The binder covers a mostly helical surface on isoform 2 of nucleoredoxin-like protein 2, where exposed hydrophobic side chains lie beside acidic ones. It is a nanobody, numbered sequentially along its chain rather than by an antibody scheme. All structures and outcomes here are computed, and none has been confirmed by experiment.

Target: MVDVLGGRRLVTREGTVVEAEVALQNKVVALYFAAGRCSPSRDFTPLLCDFYTELVSEARRPAPFEVVFVSADGSAEEMLDFMRELHGSWLALPFHDPYRQ

Starting nanobody: QVQLVESGGGLVQPGGRLRLSCAASGFKYPLYKMQWYRQSPGTERELVAAIPTLFGITDYGDSVKGRFTISRDNAKTTVYLEMNSLKPEDTATYYCSARQRGKDYWGRGTQVTVSS

This is the structural model for those sequences.
């Protein structure tokens, strides 16, 4: 997974930019394709968030696991709204990154 | 609005069995997992069993493994605790619990008393 995203930058929900290779090293990476207007995404995202929070964010020994959100939203604004409303503290591919397509 | 409601507690003799239920309602999002905890006077709450909704594994406290079974109604957000081979040390208030979006939710509890 790191090889596929190597050389790219990822963003946190808060807008902080990180290098994919550094952020994803030695981790199991889940690519999460979703859109905020999609009902299955809206139902699944809270479950994934609570799972991620227990496994990584609040764990005493965080699992070597990361989520990279790949947006299918229609605009960067819709992507950010979705992330702010339902996402956990995982990473995302920037909306304008050509690899998102 | 948001509620977890336990039922099924009662008085039972050692070696007996009980089935507890927990009905969840009013939650805005699906629950990642639901849990049973118990507490006797003068002790801290302890995990009895946990069941995930989609992913994760069912978990049991060491003292109840092999005797208790947690299960879920697939059509609804109701969770059950089948309690077999009950012992006096199982006497406690049993609480249903869930965590969603960083908040902990607890039911009011149901009393289980195992006594001759």
């Amino acid at each position: 997974m790191v090889d596929v995203l190597g050389g790219r930058r990822l963003v946190t929900r808060e807008g902080t930019v990180v290098e994919a290779e550094v952020a994803l090293q030695n981790k199991v990476v889940a690519l999460y394709f979703a859109a905020g207007r999609c009902s299955p995404s809206r139902d699944f995202t809270p479950l994934l968030c609570d799972f991620y929070t227990e496994l990584v964010s609040e764990a005493r020994r965080p699992a070597p696991f990361e989520v990279v959100f790949v947006s299918a939203d229609g605009s960067a604004e819709e992507m950010l709204d979705f992330m702010r409303e339902l996402h956990g503290s995982w990473l995302a591919l920037p909306f304008h990154d050509p690899y998102r397509q | 609005q948001v509620q977890l409601v336990e039922s099924g507690g009662g008085l039972v003799q050692p070696g007996g069995r009980l089935r507890l239920s927990c009905a969840a309602s009013g939650f805005k999002y699906p629950l990642y997992k639901m849990q049973w905890y118990r507490q006797s006077p003068g002790t801290e709450r302890e995990l009895v069993a946990a069941i995930p909704t989609l992913f994760g594994i069912t978990d049991y406290g060491d003292s109840v493994k092999g005797r208790f079974t947690i299960s879920r109604d697939n059509a609804k957000t109701t969770v059950y605790l089948e309690m077999n081979s009950l012992k006096p040390e199982d006497t406690a208030t049993y609480y249903c619990s869930a965590r969603q979006r960083g908040k902990d939710y607890w039911g009011r509890g149901t009393q289980v008393t195992v006594s001759s």

At the start, CDR1 lies across the target's Pro46, Leu47, Asp50, Phe51 and Leu86, with binder Tyr32 and Lys33 engaging target Glu54. CDR2 covers target Phe44, Leu47 and Phe51, while CDR3 reaches Asp50, Glu58, Glu85 and Leu86. Every change below is to the nanobody and is compared with the working design, the best so far.

## Mutant 1

Leu54Val + Phe55Tyr ranks worse, and no reliable pose emerges. Both original CDR2 residues touch target Phe44, with Leu54 also reaching Leu47 and Phe55 reaching Phe51. A shorter side chain or an added hydroxyl may suit this greasy patch less well.

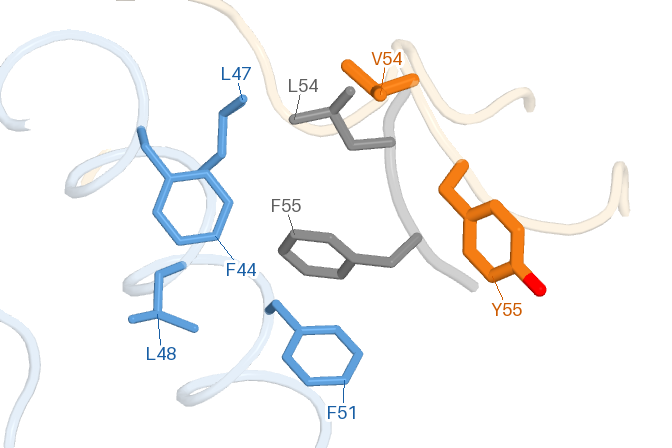
Leu54Val + Phe55Tyr beside target Phe44, Leu47 and Phe51, with old side chains gray, new ones orange and target residues blue. Here and below, any dashes link polar atoms that lie close in one sampled model; the text goes by what most predictions agree on, which may be fewer bonds.

## Mutant 2

Tyr29Phe + Leu31Gln + Phe55Tyr + Arg99Pro ranks far lower, and its placement is uncertain. Proline cannot keep Arg99's salt bridge to target Glu58 and may distort CDR3, though any of the four changes could contribute.

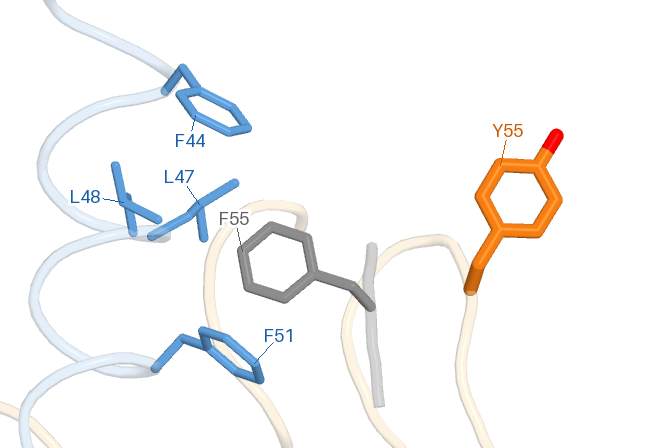
Phe55Tyr, overlaid on the earlier pose, near target Phe44, Leu47 and Phe51.

## Mutant 3

Tyr29Thr is predicted to strengthen binding and becomes the working design. The CDR1 tyrosine rests against target Pro46 and Leu86, whereas threonine only grazes Asp43. In CDR3, Gly102 gains a backbone hydrogen bond to target Asp50, while Arg101 lets go of Leu86. These contacts do not readily explain the gain.

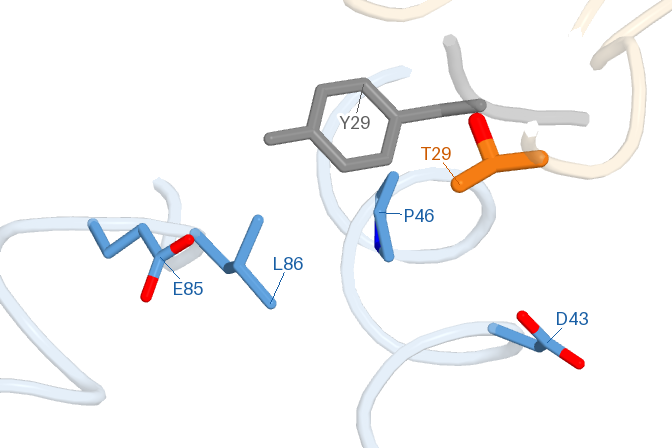
Tyr29Thr near target Asp43, Pro46, Glu85 and Leu86.

## Mutant 4

Thr29Tyr + Arg101Leu ranks higher and is carried forward. Tyr29 returns to target Pro46 and Leu86, now also hydrogen-bonding to Glu85. Leu101 gives up arginine's bond to the target Glu85 backbone but keeps its own backbone bond to Asp50 and nestles against Pro46, Cys49 and Leu86.

Arg101Leu is now the only difference from the start, so it accounts for the gain over that design. Leucine probably fits this nonpolar site better than a long, charged side chain.

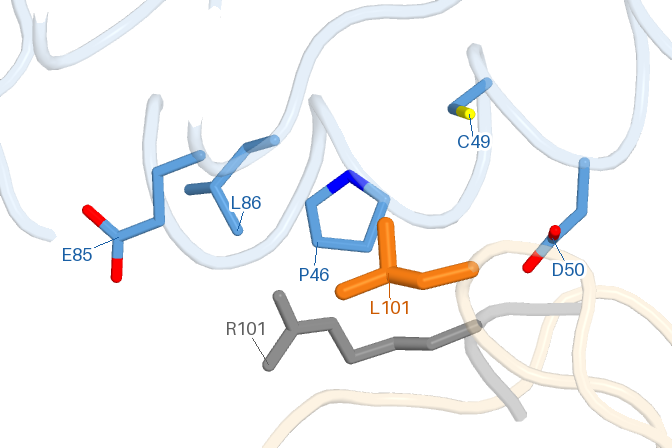
Arg101Leu among target Pro46, Cys49, Asp50, Glu85 and Leu86.

## Mutant 5

Pro30Asn + Leu31Ile + Pro52Arg is a better predicted binder, and all three changes stay. Asn30 keeps proline's contact with target Leu47 and hydrogen-bonds to the Asp43 backbone, while position 31 still just brushes Leu47. In CDR2, Arg52 forms a salt bridge with target Glu54 where proline had no lasting contact. The new polar pairings plausibly help, but their shares cannot be separated.

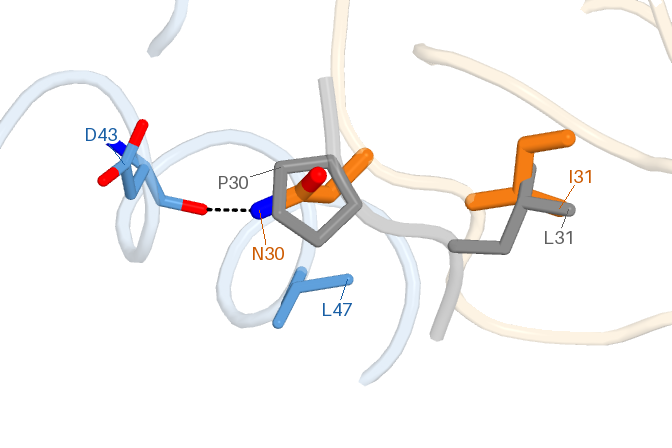
Pro30Asn + Leu31Ile beside target Asp43 and Leu47.

## Mutant 6

Phe55Gly ranks about the same and is not adopted. Removing the ring loses its contact with target Phe51, perhaps cheaply because binder Tyr32 and Leu54 also cover that residue.

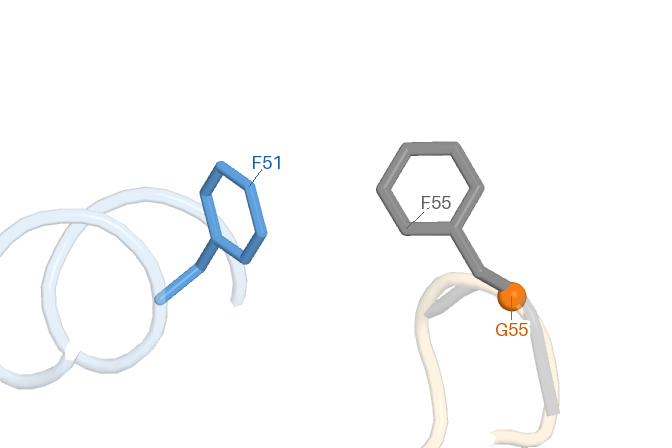
Phe55Gly next to target Phe51.

## Mutant 7

Lys103Arg leaves the ranking essentially unchanged, so lysine stays. Neither side chain at this CDR3 position engages the target consistently, and the charge is preserved.

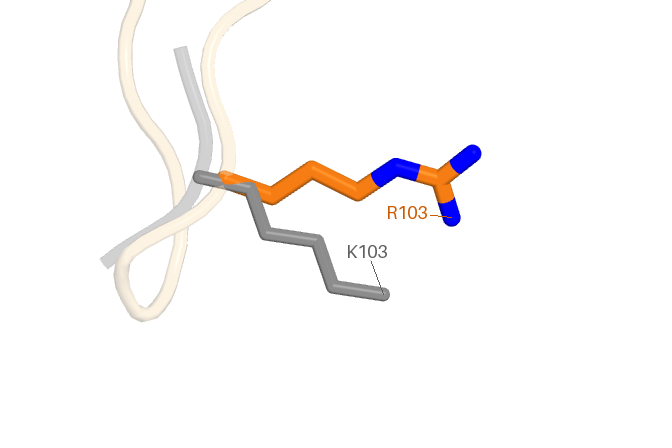
Lys103Arg, with no target residue close enough to draw.

## Mutant 8

Tyr29Leu + Asn30Asp + Tyr32Asp + Leu54Gly ranks much worse, with no dependable pose. It removes Tyr32 and Leu54, which both cover target Leu47 and Phe51, along with Tyr29's bond to Glu85. The new aspartates may also be repelled by this acidic helix.

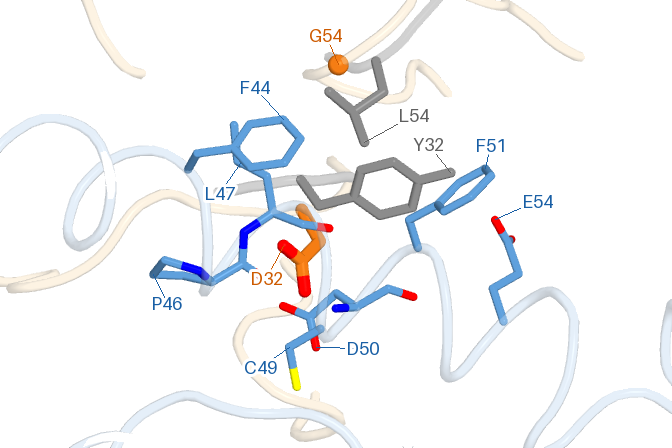
Leu54Gly + Tyr32Asp, overlaid on the earlier pose, near target Phe44, Leu47, Asp50, Phe51 and Glu54.

## Mutant 9

Tyr32Arg + Leu101Ile is a far poorer predicted binder and cannot be placed with confidence. Arginine complements the nearby acids in charge but lacks the ring lying over target Leu47, Asp50 and Phe51. Isoleucine, branching nearer the backbone, may fit leucine's site poorly.

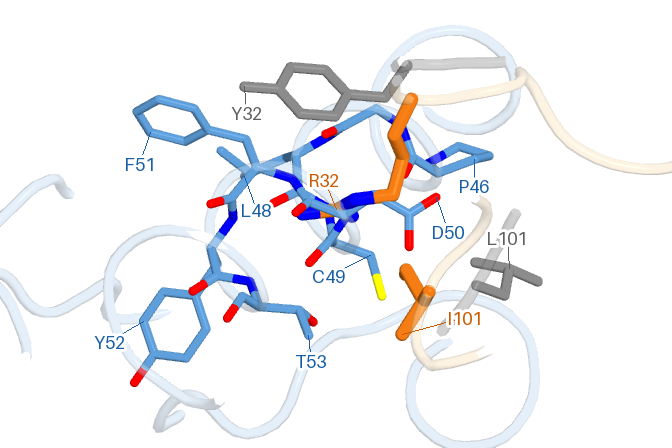
Tyr32Arg + Leu101Ile, overlaid on the earlier pose, along target Pro46 through Thr53.

## Mutant 10

Phe55Gly + Ile57Pro + Thr58Ile + Gly102Lys ranks better and becomes the working design. Gly55 again gives up target Phe51, and CDR2 positions 57 and 58 make no lasting contact before or after. Lys102 keeps glycine's backbone bond to target Asp50, leans on Cys49 and hydrogen-bonds to Ser89, although it approaches the like-charged Arg13. Its added reach is a plausible source of the gain, but it is never tested alone.

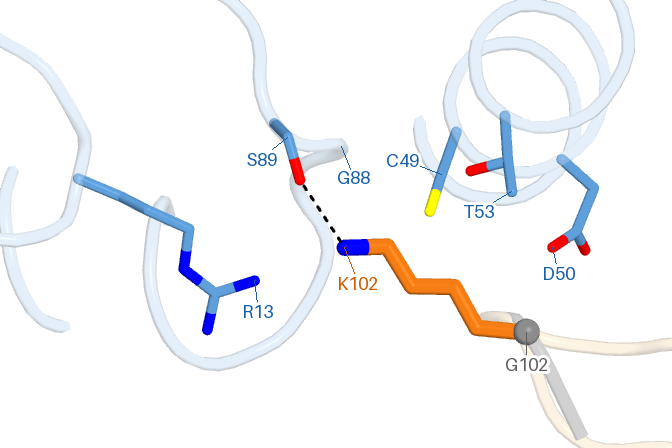
Gly102Lys among target Arg13, Cys49, Asp50 and Ser89.

## Mutant 11

Tyr29Ile + Arg52His + Thr53Ile is predicted to weaken binding greatly, and the pose is unresolved. Isoleucine cannot supply Tyr29's bond to target Glu85, and mostly neutral histidine is a poor substitute in Arg52's salt bridge to Glu54. Binder Thr53 only skims target Leu47 beforehand.

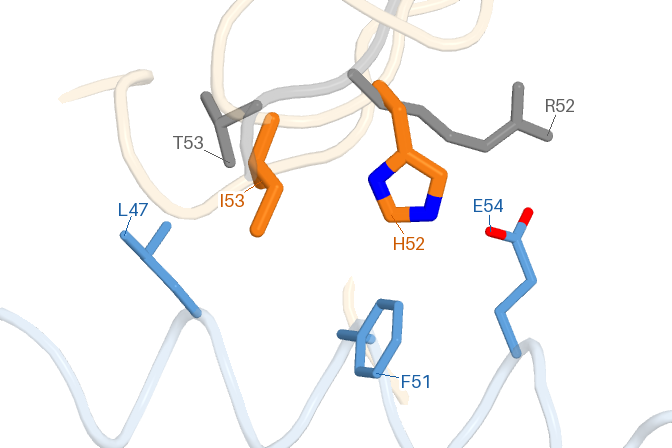
Arg52His + Thr53Ile, overlaid on the earlier pose, near target Leu47, Phe51 and Glu54.

## Mutant 12

Tyr32Phe ranks far lower. The ring still sits against target Leu47, Asp50 and Phe51, but the hydrogen bond to Glu54 disappears. Since only a hydroxyl is removed, that bond appears to matter a great deal.

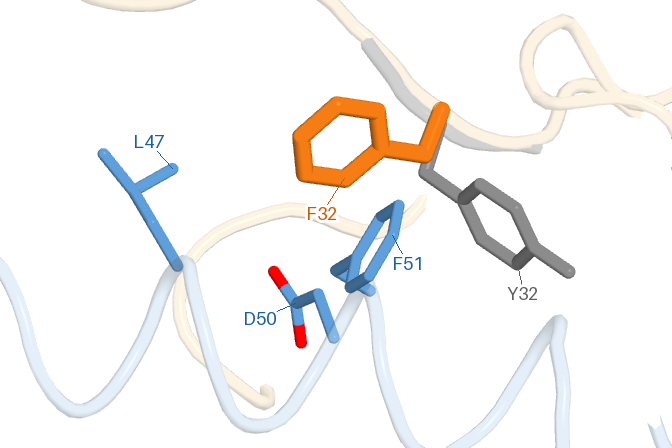
Tyr32Phe beside target Leu47, Asp50 and Phe51, with the old binder overlaid on the new pose.

## Mutant 13

With Arg52Glu, the design ranks much worse and has no trustworthy pose. The salt-bridge partner of target Glu54 becomes another acid. Earlier designs manage with proline here, so repulsion probably adds to the cost of the lost bridge.

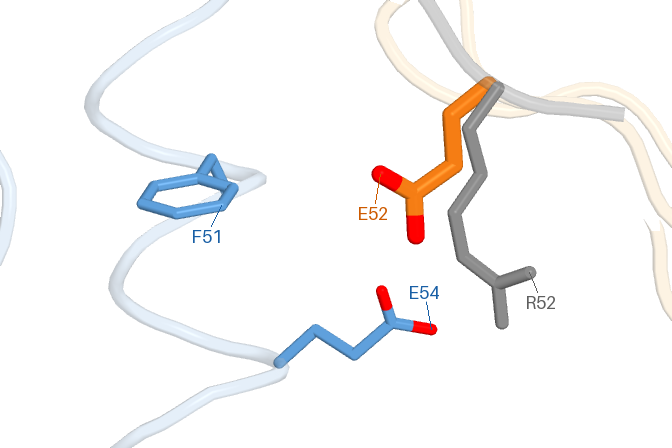
Arg52Glu, overlaid on the earlier pose, near target Phe51 and Glu54.

## Mutant 14

Tyr29Phe + Ile31Phe is a much poorer predicted binder, with uncertain placement. Position 29 loses the hydroxyl that bonds to target Glu85, and a bulky ring replaces a side chain at the edge of Leu47. Either could be responsible.

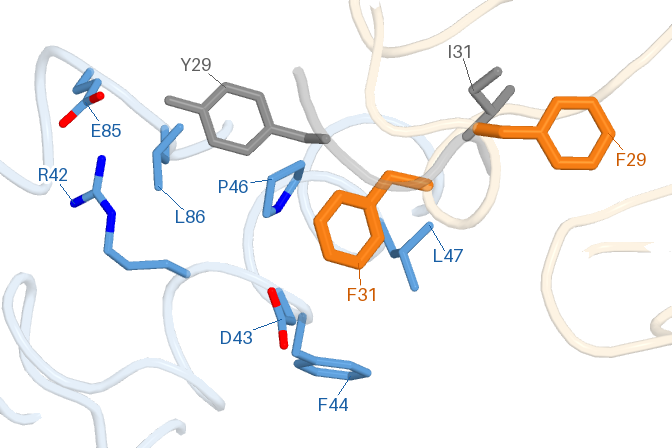
Tyr29Phe + Ile31Phe, overlaid on the earlier pose, near target Pro46, Leu47, Glu85 and Leu86.

## Mutant 15

Tyr29Leu + Ile31Arg ranks far worse, without a settled pose. Leucine cannot bond to target Glu85, and arginine brings charge near the hydrophobic Leu47. Threonine does well at position 29 in mutant 3, though alongside Arg101, so losing tyrosine may not be the whole explanation.

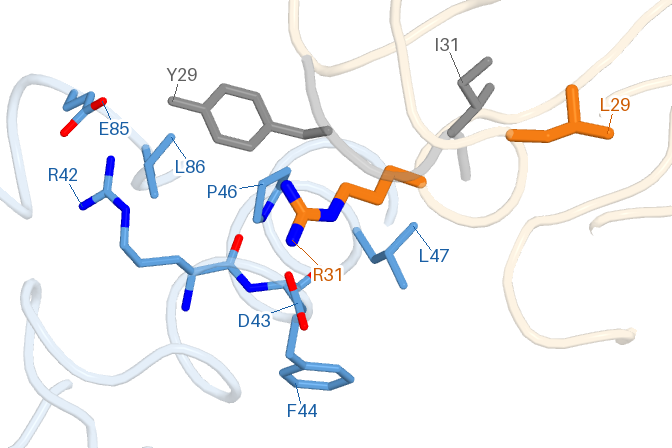
Tyr29Leu + Ile31Arg, overlaid on the earlier pose, near target Pro46, Leu47, Glu85 and Leu86.

## Mutant 16

Asn30Phe + Tyr32Met + Thr53Met + Leu101Val ranks much lower, and its pose is unreliable. Larger side chains arrive at positions 30 and 53 beside target Leu47, and valine shortens the reach toward Pro46 and Leu86. Methionine also lacks Tyr32's hydroxyl, a loss that is costly alone in mutant 12.

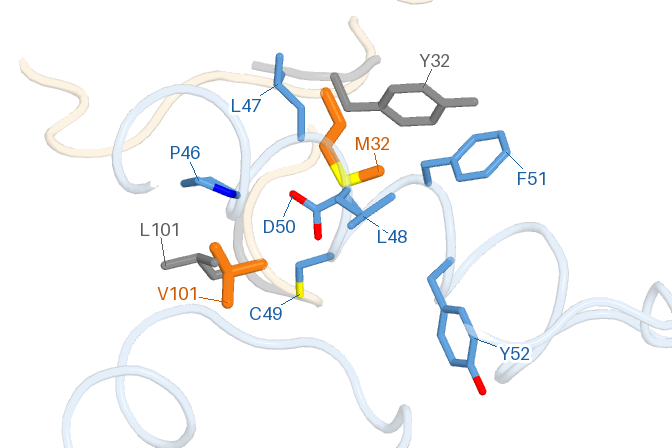
Leu101Val + Tyr32Met, overlaid on the earlier pose, along target Pro46 through Tyr52.

## Mutant 17

Tyr29Asn + Tyr32His + Leu54Phe + Leu101Met is predicted to weaken binding sharply, leaving no convincing pose. All four original residues cover the target's hydrophobic face, and the tyrosines also bond to Glu85 and Glu54. Histidine may be too short to replace Tyr32, but no single cause can be assigned.

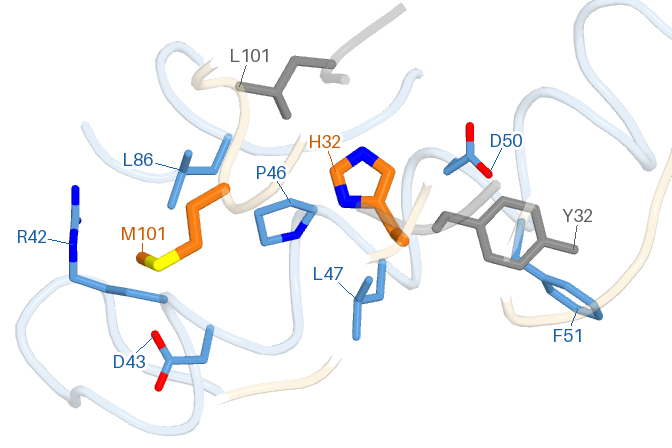
Tyr32His + Leu101Met near target Pro46, Leu47, Asp50, Phe51 and Leu86.

## Mutant 18

Gly55Phe + Leu101Asn + Lys102Arg ranks far worse. Phe55 regains target Phe51, but polar Asn101 loses Cys49 and Leu86 while keeping Pro46. Arg102 loses the bond to target Ser89 and remains near Arg13, and binder Tyr32 slips off Leu47. Both backbone bonds to target Asp50 survive, suggesting that they cannot compensate for a poorer side-chain fit.

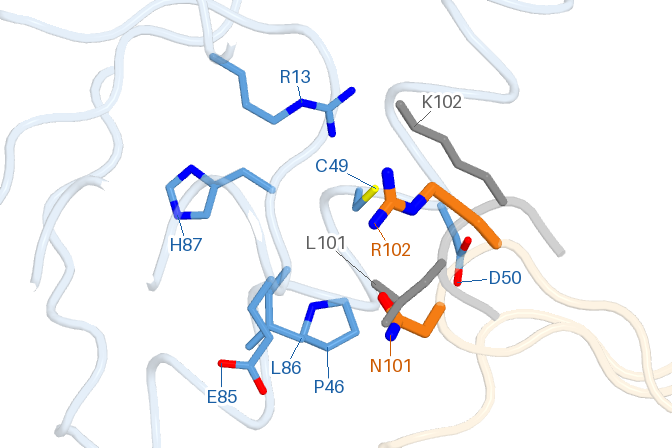
Lys102Arg + Leu101Asn among target Arg13, Pro46, Cys49, Asp50 and Leu86.

## What the target wants

The best design is mutant 10, which ranks far above the start and has a confidently predicted interface.

Final nanobody: QVQLVESGGGLVQPGGRLRLSCAASGFKYNIYKMQWYRQSPGTERELVAAIRTLGGPIDYGDSVKGRFTISRDNAKTTVYLEMNSLKPEDTATYYCSARQLKKDYWGRGTQVTVSS

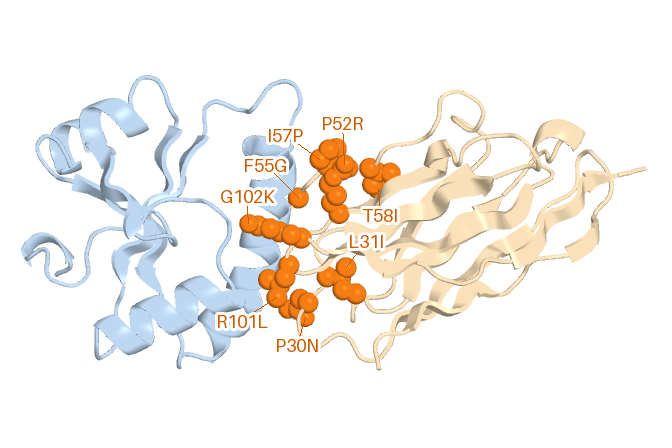
The final complex, with the target pale blue, the binder pale orange and side chains that differ from the start as orange spheres.

The predictions favor nonpolar cover for the target's hydrophobic face: binder Leu101 against Pro46, Cys49 and Leu86, and binder Leu54 against Phe44, Leu47 and Phe51. They favor tyrosine at binder position 32, combining a ring on that face with a hydroxyl for target Glu54. Binder Tyr29 plays a similar role at Pro46, Leu86 and Glu85, though the evidence for it is mixed.

The acidic edge suits positive partners, with binder Lys33 and Arg52 at target Glu54 and binder Arg99 at Glu58. The CDR3 backbone at positions 101 and 102 holds target Asp50, and binder Lys102 extends to Cys49 and Ser89.

Binder position 55 can do without its ring, and position 103 accepts lysine or arginine. The predictions argue against an acid at binder position 52, against removing the Tyr32 hydroxyl and, less directly, against polar or charged side chains at position 101.